Designing a minibinder against a bacterial antibiotic biosynthesis monooxygenase

The binder covers a surface where the target's strands meet neighboring helices and loops, with hydrophobic side chains in the middle and polar groups around the rim. The target is a bacterial antibiotic biosynthesis monooxygenase, and the binder is a three-helix protein of 74 residues. All structures and binding outcomes here are computed rather than measured.

Target sequence: MSHPTEIDKTKRDMREEPIVLVSRFKPQAGMETALYNELYEIAQQSRQEAGCQLYIMHQAVDDQVTILLYVVWENQAALNFHQQTDYFKQFIAKSDTLLAAPIDVSLWSEVSR

Starting binder sequence: SLEELEEEMEELAEEAEEAEDEEEFEEIVEEAREKLEEFRELYKKTKSGKSFLYYLNFLSYYRQIQNYYRRFLQ

Here is the predicted structure of the unmutated complex.
Amino acid sequence: MSHPTEIDKTKRDMREEPIVLVSRFKPQAGMETALYNELYEIAQQSRQEAGCQLYIMHQAVDDQVTILLYVVWENQAALNFHQQTDYFKQFIAKSDTLLAAPIDVSLWSEVSR
Amino acid sequence: SLEELEEEMEELAEEAEEAEDEEEFEEIVEEAREKLEEFRELYKKTKSGKSFLYYLNFLSYYRQIQNYYRRFLQ
Repeated sequence: MSHPTEIDKTKRDMREEPIVLVSRFKPQAGMETALYNELYEIAQQSRQEAGCQLYIMHQAVDDQVTILLYVVWENQAALNFHQQTDYFKQFIAKSDTLLAAPIDVSLWSEVSR
Repeated sequence: SLEELEEEMEELAEEAEEAEDEEEFEEIVEEAREKLEEFRELYKKTKSGKSFLYYLNFLSYYRQIQNYYRRFLQ
């Protein structure tokens, strides 16, 4: 026989669920290849992180320069670790010169397969 | 500022972790949604790699609040 106990804060902690992160990058004119190469290198390194469950890099069909990343991090700690890597920090430092617009980012939860 | 909004969302996530009744939770969720709209409006006007870092942290706190609320309602 099982029933909920009063206040179990460990069951409320949702930090262990996967984080689905979708982001889009629009290059400045003349930076299309540079942005692609930077993101390609980051993707290669990021896929080696223990907390990276999926990392897919897409190119927009219509404009052929916008890049979409679909990434699944194991949990919040995995995303935090990614943000502390040297290659992530190096990209952030270059991003103002590579991008035409702020990175479009959103988080998603899987609700069905 | 984006940094300020990020800190405020972190505070809301801490409040959500401790919330014990539905009315308190709903107020936290509503405030979080208002701050999300505020953040997005400011973010559109900002072109900086550091802004992206604030956004990632901000969204992570917002996700925590929404997940706490979903679990609370079950």

Each step edits the best design so far and is compared with it. Edits carry forward only when predicted binding improves.

What does Phe58Met, in the binder's third helix, do? It is predicted to improve binding and is kept. Neither side chain has a steady target contact, but the binder shifts, and its Glu17 and Tyr68 let go of target Arg12. The contacts do not explain the gain.

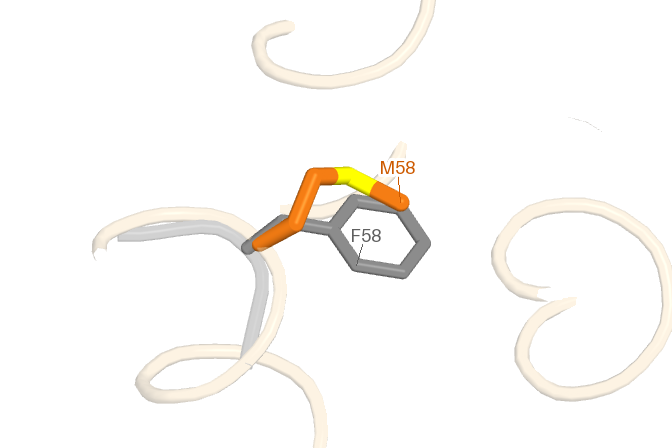
Phe58Met, with the old side chain gray and the new one orange; target residues, blue in other close-ups, are too distant to draw. Only one of the repeated predictions is pictured each time, with dashes for its possible hydrogen bonds; the discussion ignores those that don't recur across predictions.

How does Ser60Pro fare in the same helix? Predicted binding is reduced. Serine hydrogen-bonds to target Gln76, whereas proline only grazes that area, and the binder moves. The lost bond and proline's tendency to distort helices are both plausible causes.

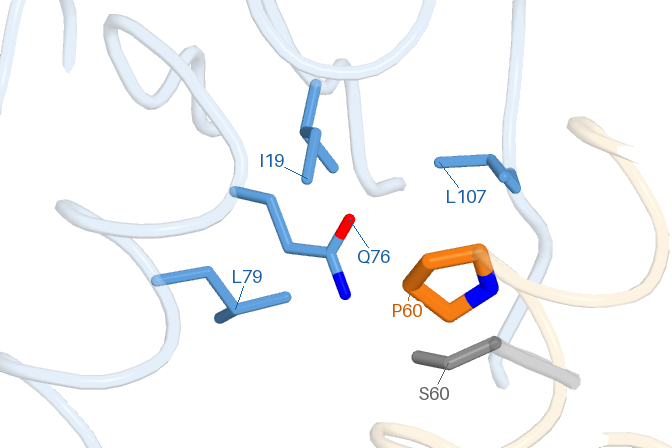
Ser60Pro beside target Ile19, Gln76, Leu79 and Leu107.

What if Lys45Gly, Gln64Leu and Asn67Gln come together? Predicted binding is essentially unchanged. Binder position 45 stays off the interface, the leucine settles against target Met14 and Arg15, and the new glutamine adds a hydrogen bond to target Glu17. These extra rim contacts bring no net benefit.

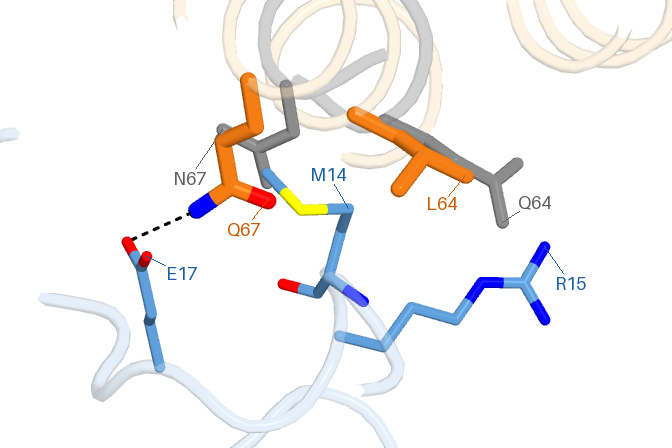
Asn67Gln and Gln64Leu near target Met14, Arg15 and Glu17.

Does Glu14Asp, in the binder's first helix, matter? Predicted binding stays about the same. The side chain shortens but keeps its charge, and neither version holds a contact with the target.

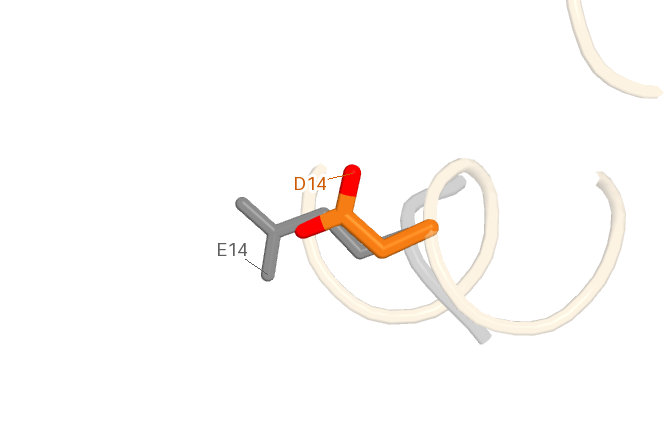
Glu14Asp, with no target residue near enough to draw.

What follows from Thr46Met, Ser48Val and Leu53Tyr? They are predicted to impair binding greatly. In the binder's loop, methionine remains marginal, while valine gains contacts around target Leu99 and Pro102. Tyrosine keeps leucine's partners, target Phe88 and Ile92, and bonds to the backbone of target Gln83. The binder shifts, perhaps to accommodate the added bulk, but no single edit can be blamed.

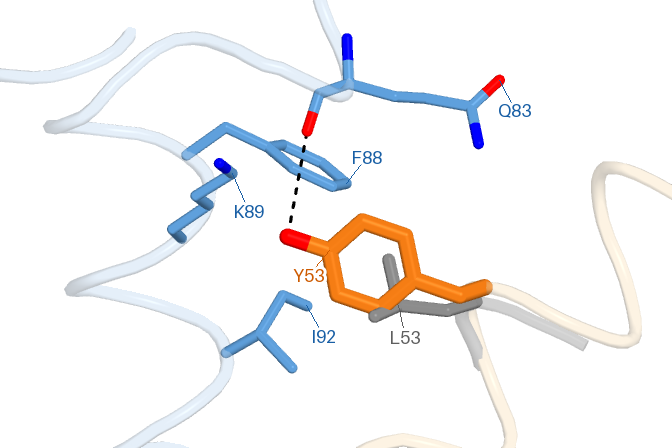
Leu53Tyr among target Gln83, Phe88, Lys89 and Ile92.

How about Leu59Phe, Tyr68Leu and Arg70Tyr? Predicted binding is sharply reduced. Binder position 59 keeps target Leu107 but loses Val105, position 68 leaves target Arg15, and the new tyrosine lies against target Met14. Binder Ser60 and Arg63 also lose hydrogen bonds, suggesting that the combination unsettles the third helix's fit.

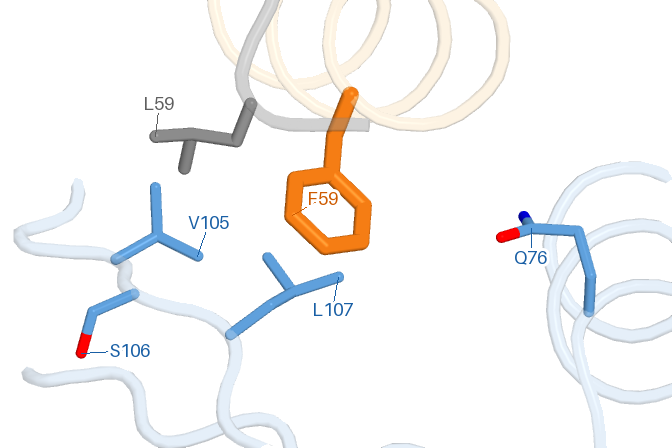
Leu59Phe beside target Gln76, Val105, Ser106 and Leu107.

What does Lys44Arg do in the binder's second helix? It leaves predicted binding about where it was. Both side chains are positive, and both merely brush target Pro102.

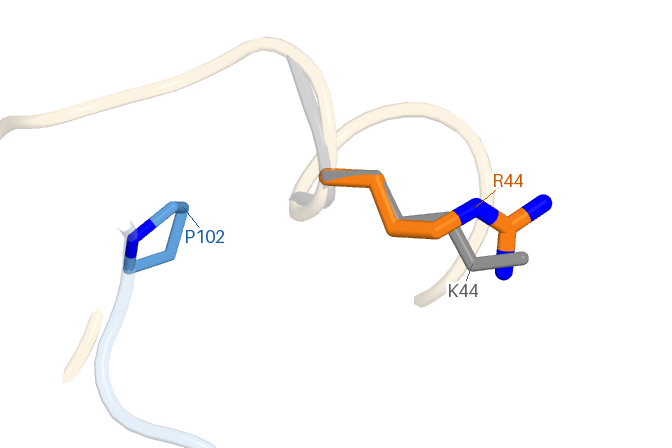
Lys44Arg next to target Pro102.

And Phe52Asp, early in the third helix? This edit is predicted to impair binding severely, and the binder can no longer be placed reliably. Phenylalanine nestles among target Phe88, Ile92, Ile103 and Val105. Aspartate probably leaves that hydrophobic patch unfilled while bringing a charge that is costly to bury.

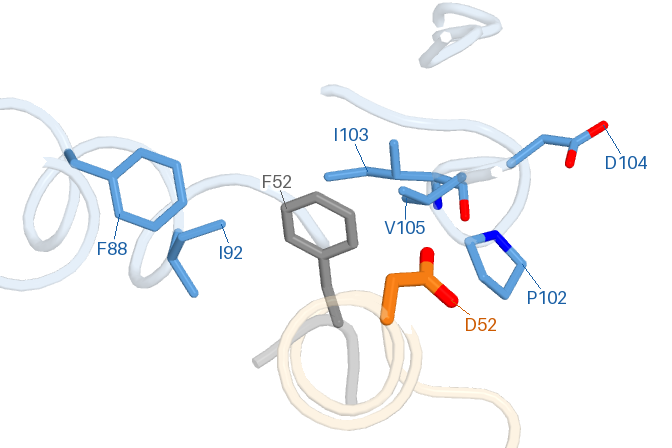
Phe52Asp with target Phe88, Ile92, Ile103 and Val105.

Does Asn67Tyr make a difference? Predicted binding is practically unchanged. The ring keeps asparagine's contact with target Met14 and reaches target Asp13, while binder Arg71 loses its contact with that methionine. This rim position appears tolerant.

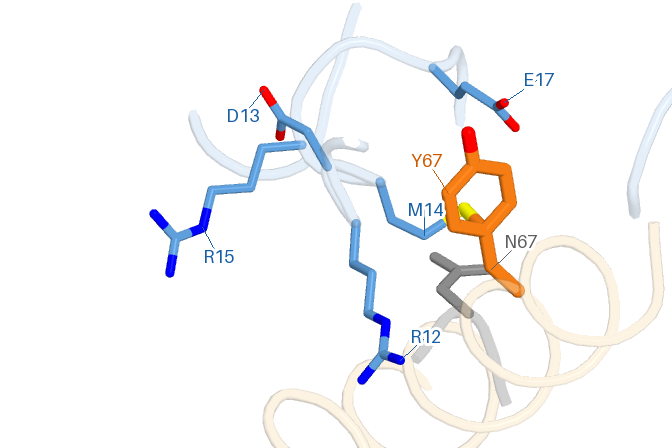
Asn67Tyr near target Asp13, Met14 and Arg15.

What comes of Tyr55Phe, Leu59Pro and Asn67Trp? Predicted binding is greatly reduced, with no dependable model of the complex. The original residues cover target Val105, Leu107 and Met14. A proline in the middle of the binding helix is a likely culprit, though this step does not isolate it.

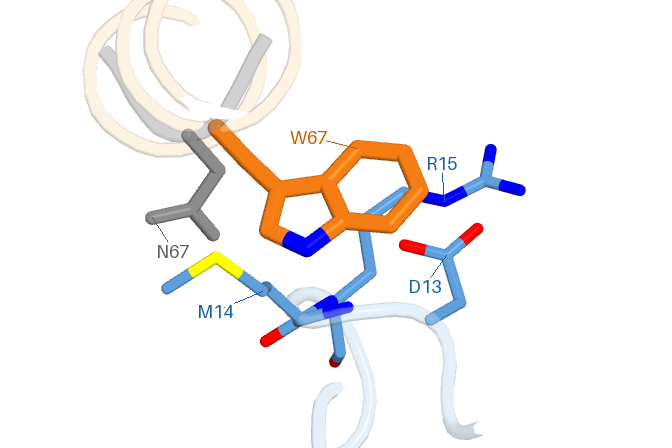
Asn67Trp, laid onto the earlier design's pose, near target Asp13, Met14 and Arg15.

How do Leu59Val, Asn67Ile and Arg71Lys work together? They are predicted to impair binding strongly. The shorter valine retains target Leu107 but loses Val105, and both other positions give up packing against target Met14 as the binder shifts. Thinner hydrophobic coverage may be responsible.

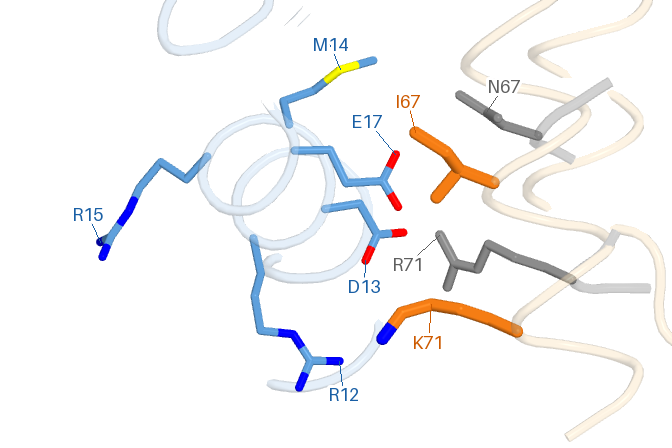
Arg71Lys and Asn67Ile near target Asp13, Met14 and Glu17.

What about Tyr43Phe, Lys44Glu and Arg63Met? Predicted binding falls steeply, and the binder's placement becomes uncertain. The original tyrosine and arginine hydrogen-bond to the target backbone at Ile103 and Glu17, respectively. Their replacements' side chains cannot donate those bonds, which may explain the loss, although the charge reversal at binder position 44 could contribute.

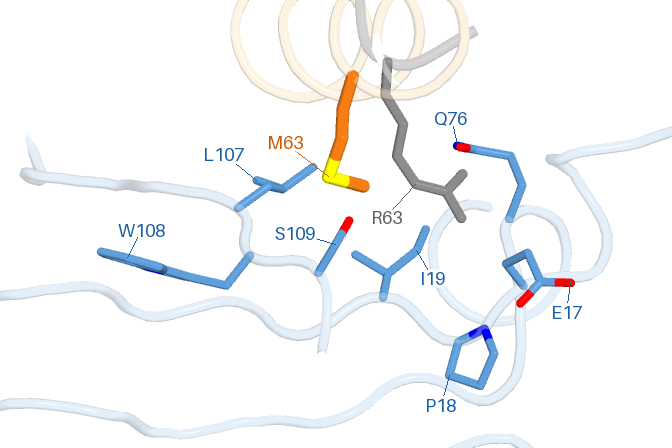
Arg63Met beside target Glu17, Pro18, Ile19 and Leu107.

Where do Phe52Met, Ser60Lys and Arg71Glu lead? Predicted binding is reduced. Lysine forms hydrogen bonds to target Asn80 and Gln83 in place of serine's bond to Gln76, and glutamate meets target Arg12 instead of Met14. Binder positions 52 and 53 both lose target Ile92, so the new polar contacts may not repay the lost packing.

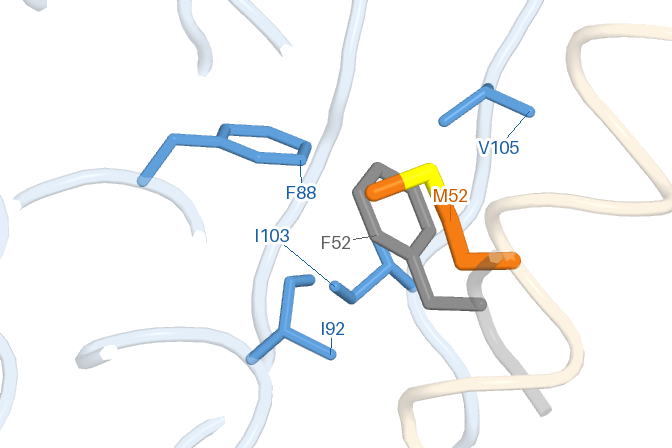
Phe52Met among target Phe88, Ile92, Ile103 and Val105.

What does Ser60Asp do alone? It is predicted to impair binding. Aspartate touches target Gln76 without serine's hydrogen bond, and binder Arg63 switches partners as the binder moves. Together with the proline and lysine results, this suggests a preference for a small, neutral hydrogen-bonding side chain.

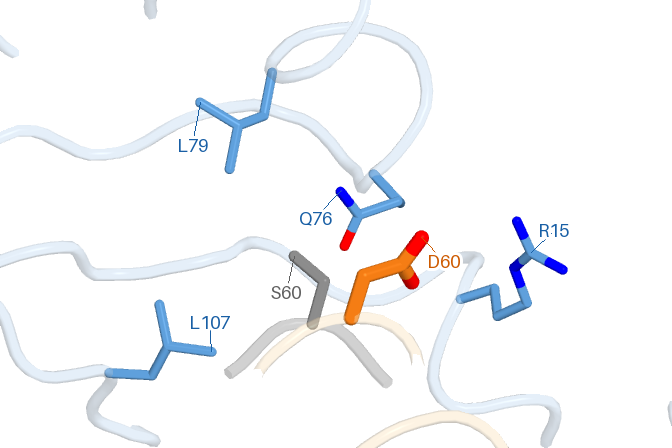
Ser60Asp beside target Arg15, Gln76, Leu79 and Leu107.

What happens with Lys47Met, Ser48Tyr and Leu56Asn? Predicted binding is much reduced. Methionine forfeits lysine's bond to the backbone of target Leu99, while the tyrosine's backbone bonds to target Asp96. Asparagine gains a bond to target Gln83 but sets a polar amide against target Leu21, one possible cost among several.

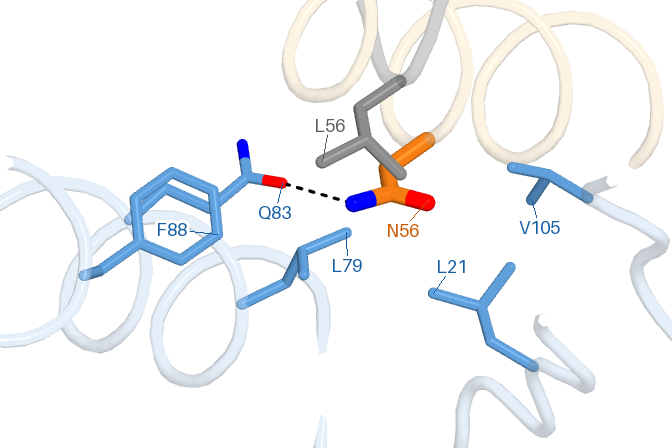
Leu56Asn among target Leu21, Gln83, Phe88 and Val105.

How do Leu53Val, Tyr55Ala and Arg71Asn fare? Predicted binding is improved, and all three join Phe58Met in the best design so far. Valine keeps target Phe88 and Ile92, while alanine largely releases target Val105 and asparagine leaves target Met14. Binder Leu56 now reaches target Leu21 and Phe88, and binder Leu59 adds target Ser106. Smaller side chains may let the helix seat better, though the credit belongs to the set.

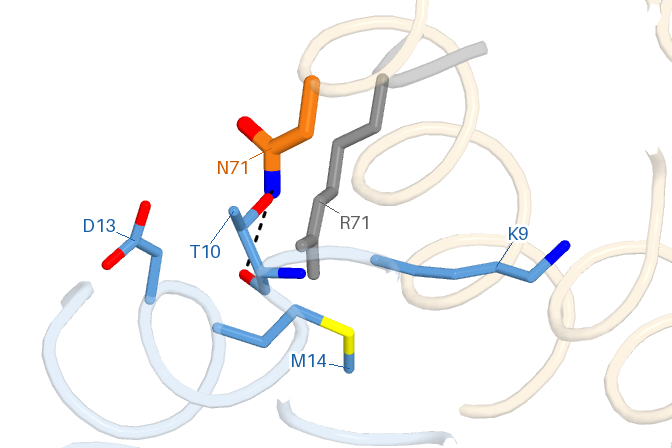
Arg71Asn near target Lys9, Thr10, Asp13 and Met14.

What is the effect of Arg70Lys? Predicted binding is roughly unchanged. Arginine forms a salt bridge with target Glu17, which lysine only skims, so that bridge appears to contribute little.

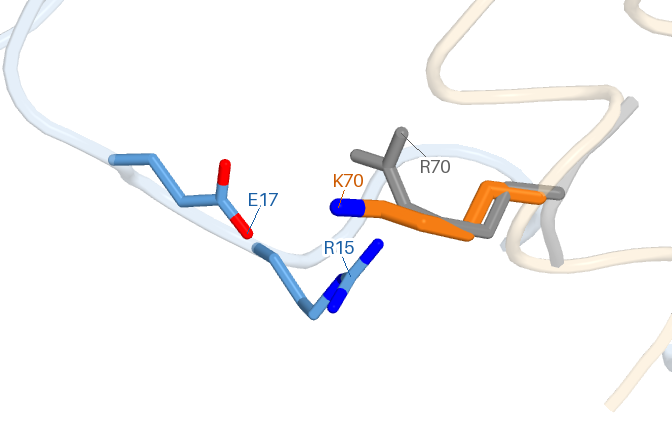
Arg70Lys near target Arg15 and Glu17.

What do Ala16Asn, Gly49Glu and Ser60Lys bring? They are predicted to impair binding heavily. Binder position 16 has no steady contact before or after. Glutamate loses glycine's backbone bond to target Asp96 and meets target Ile92, which binder Val53 gives up. Lysine again trades the bond to target Gln76 for Asn80 and Gln83. Long side chains at these two spots may push the helix out of place.

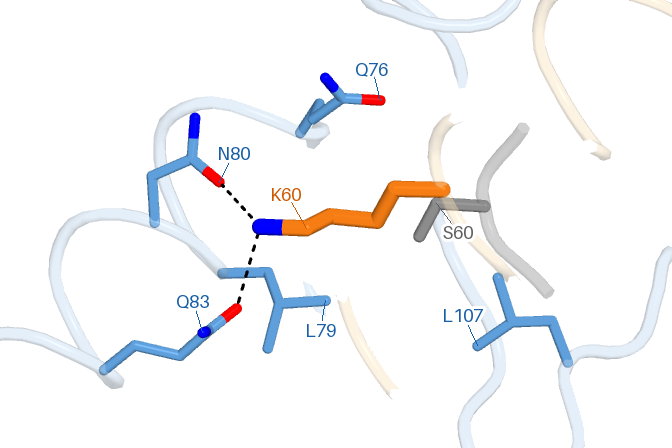
Ser60Lys beside target Gln76, Leu79, Asn80 and Gln83.

The best design overall carries Leu53Val, Tyr55Ala, Phe58Met and Arg71Asn. Its predicted binding is improved over the start, and its interface is modelled with confidence.

Final binder sequence: SLEELEEEMEELAEEAEEAEDEEEFEEIVEEAREKLEEFRELYKKTKSGKSFVYALNMLSYYRQIQNYYRNFLQ

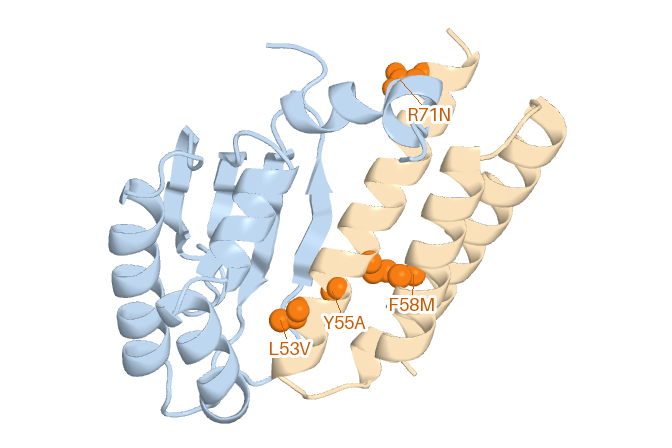
The final complex, with the target pale blue, the binder pale orange and side chains that differ from the start as orange spheres.

For this target, the predictions favor a helix with a closely fitting hydrophobic face. Binder Phe52 supplies an aromatic ring against target Phe88, Ile92, Ile103 and Val105. Aliphatic side chains complete the face: binder Val53 on target Phe88 and Ile92, binder Leu56 on target Leu21, Gln83 and Phe88, and binder Leu59 along the target strand from Val105 to Leu107.

Around that face, the favored design keeps hydrogen bonds from binder Tyr43 and Arg63 to the target backbone, from the backbone of binder Gly49 to target Asp96, and from the binder's small, neutral Ser60 to target Gln76. Single edits support the roles of Phe52 and Ser60, while the others rest on contacts and combined edits.

The predictions argue against a charge in the hydrophobic patch, proline within the binding helix, and bulk or charge at binder position 60. Less directly, they discourage large residues at binder positions 48, 49 and 53. Binder positions 67 and 70 allow some variation, but extra contacts at that rim do not by themselves improve predicted binding.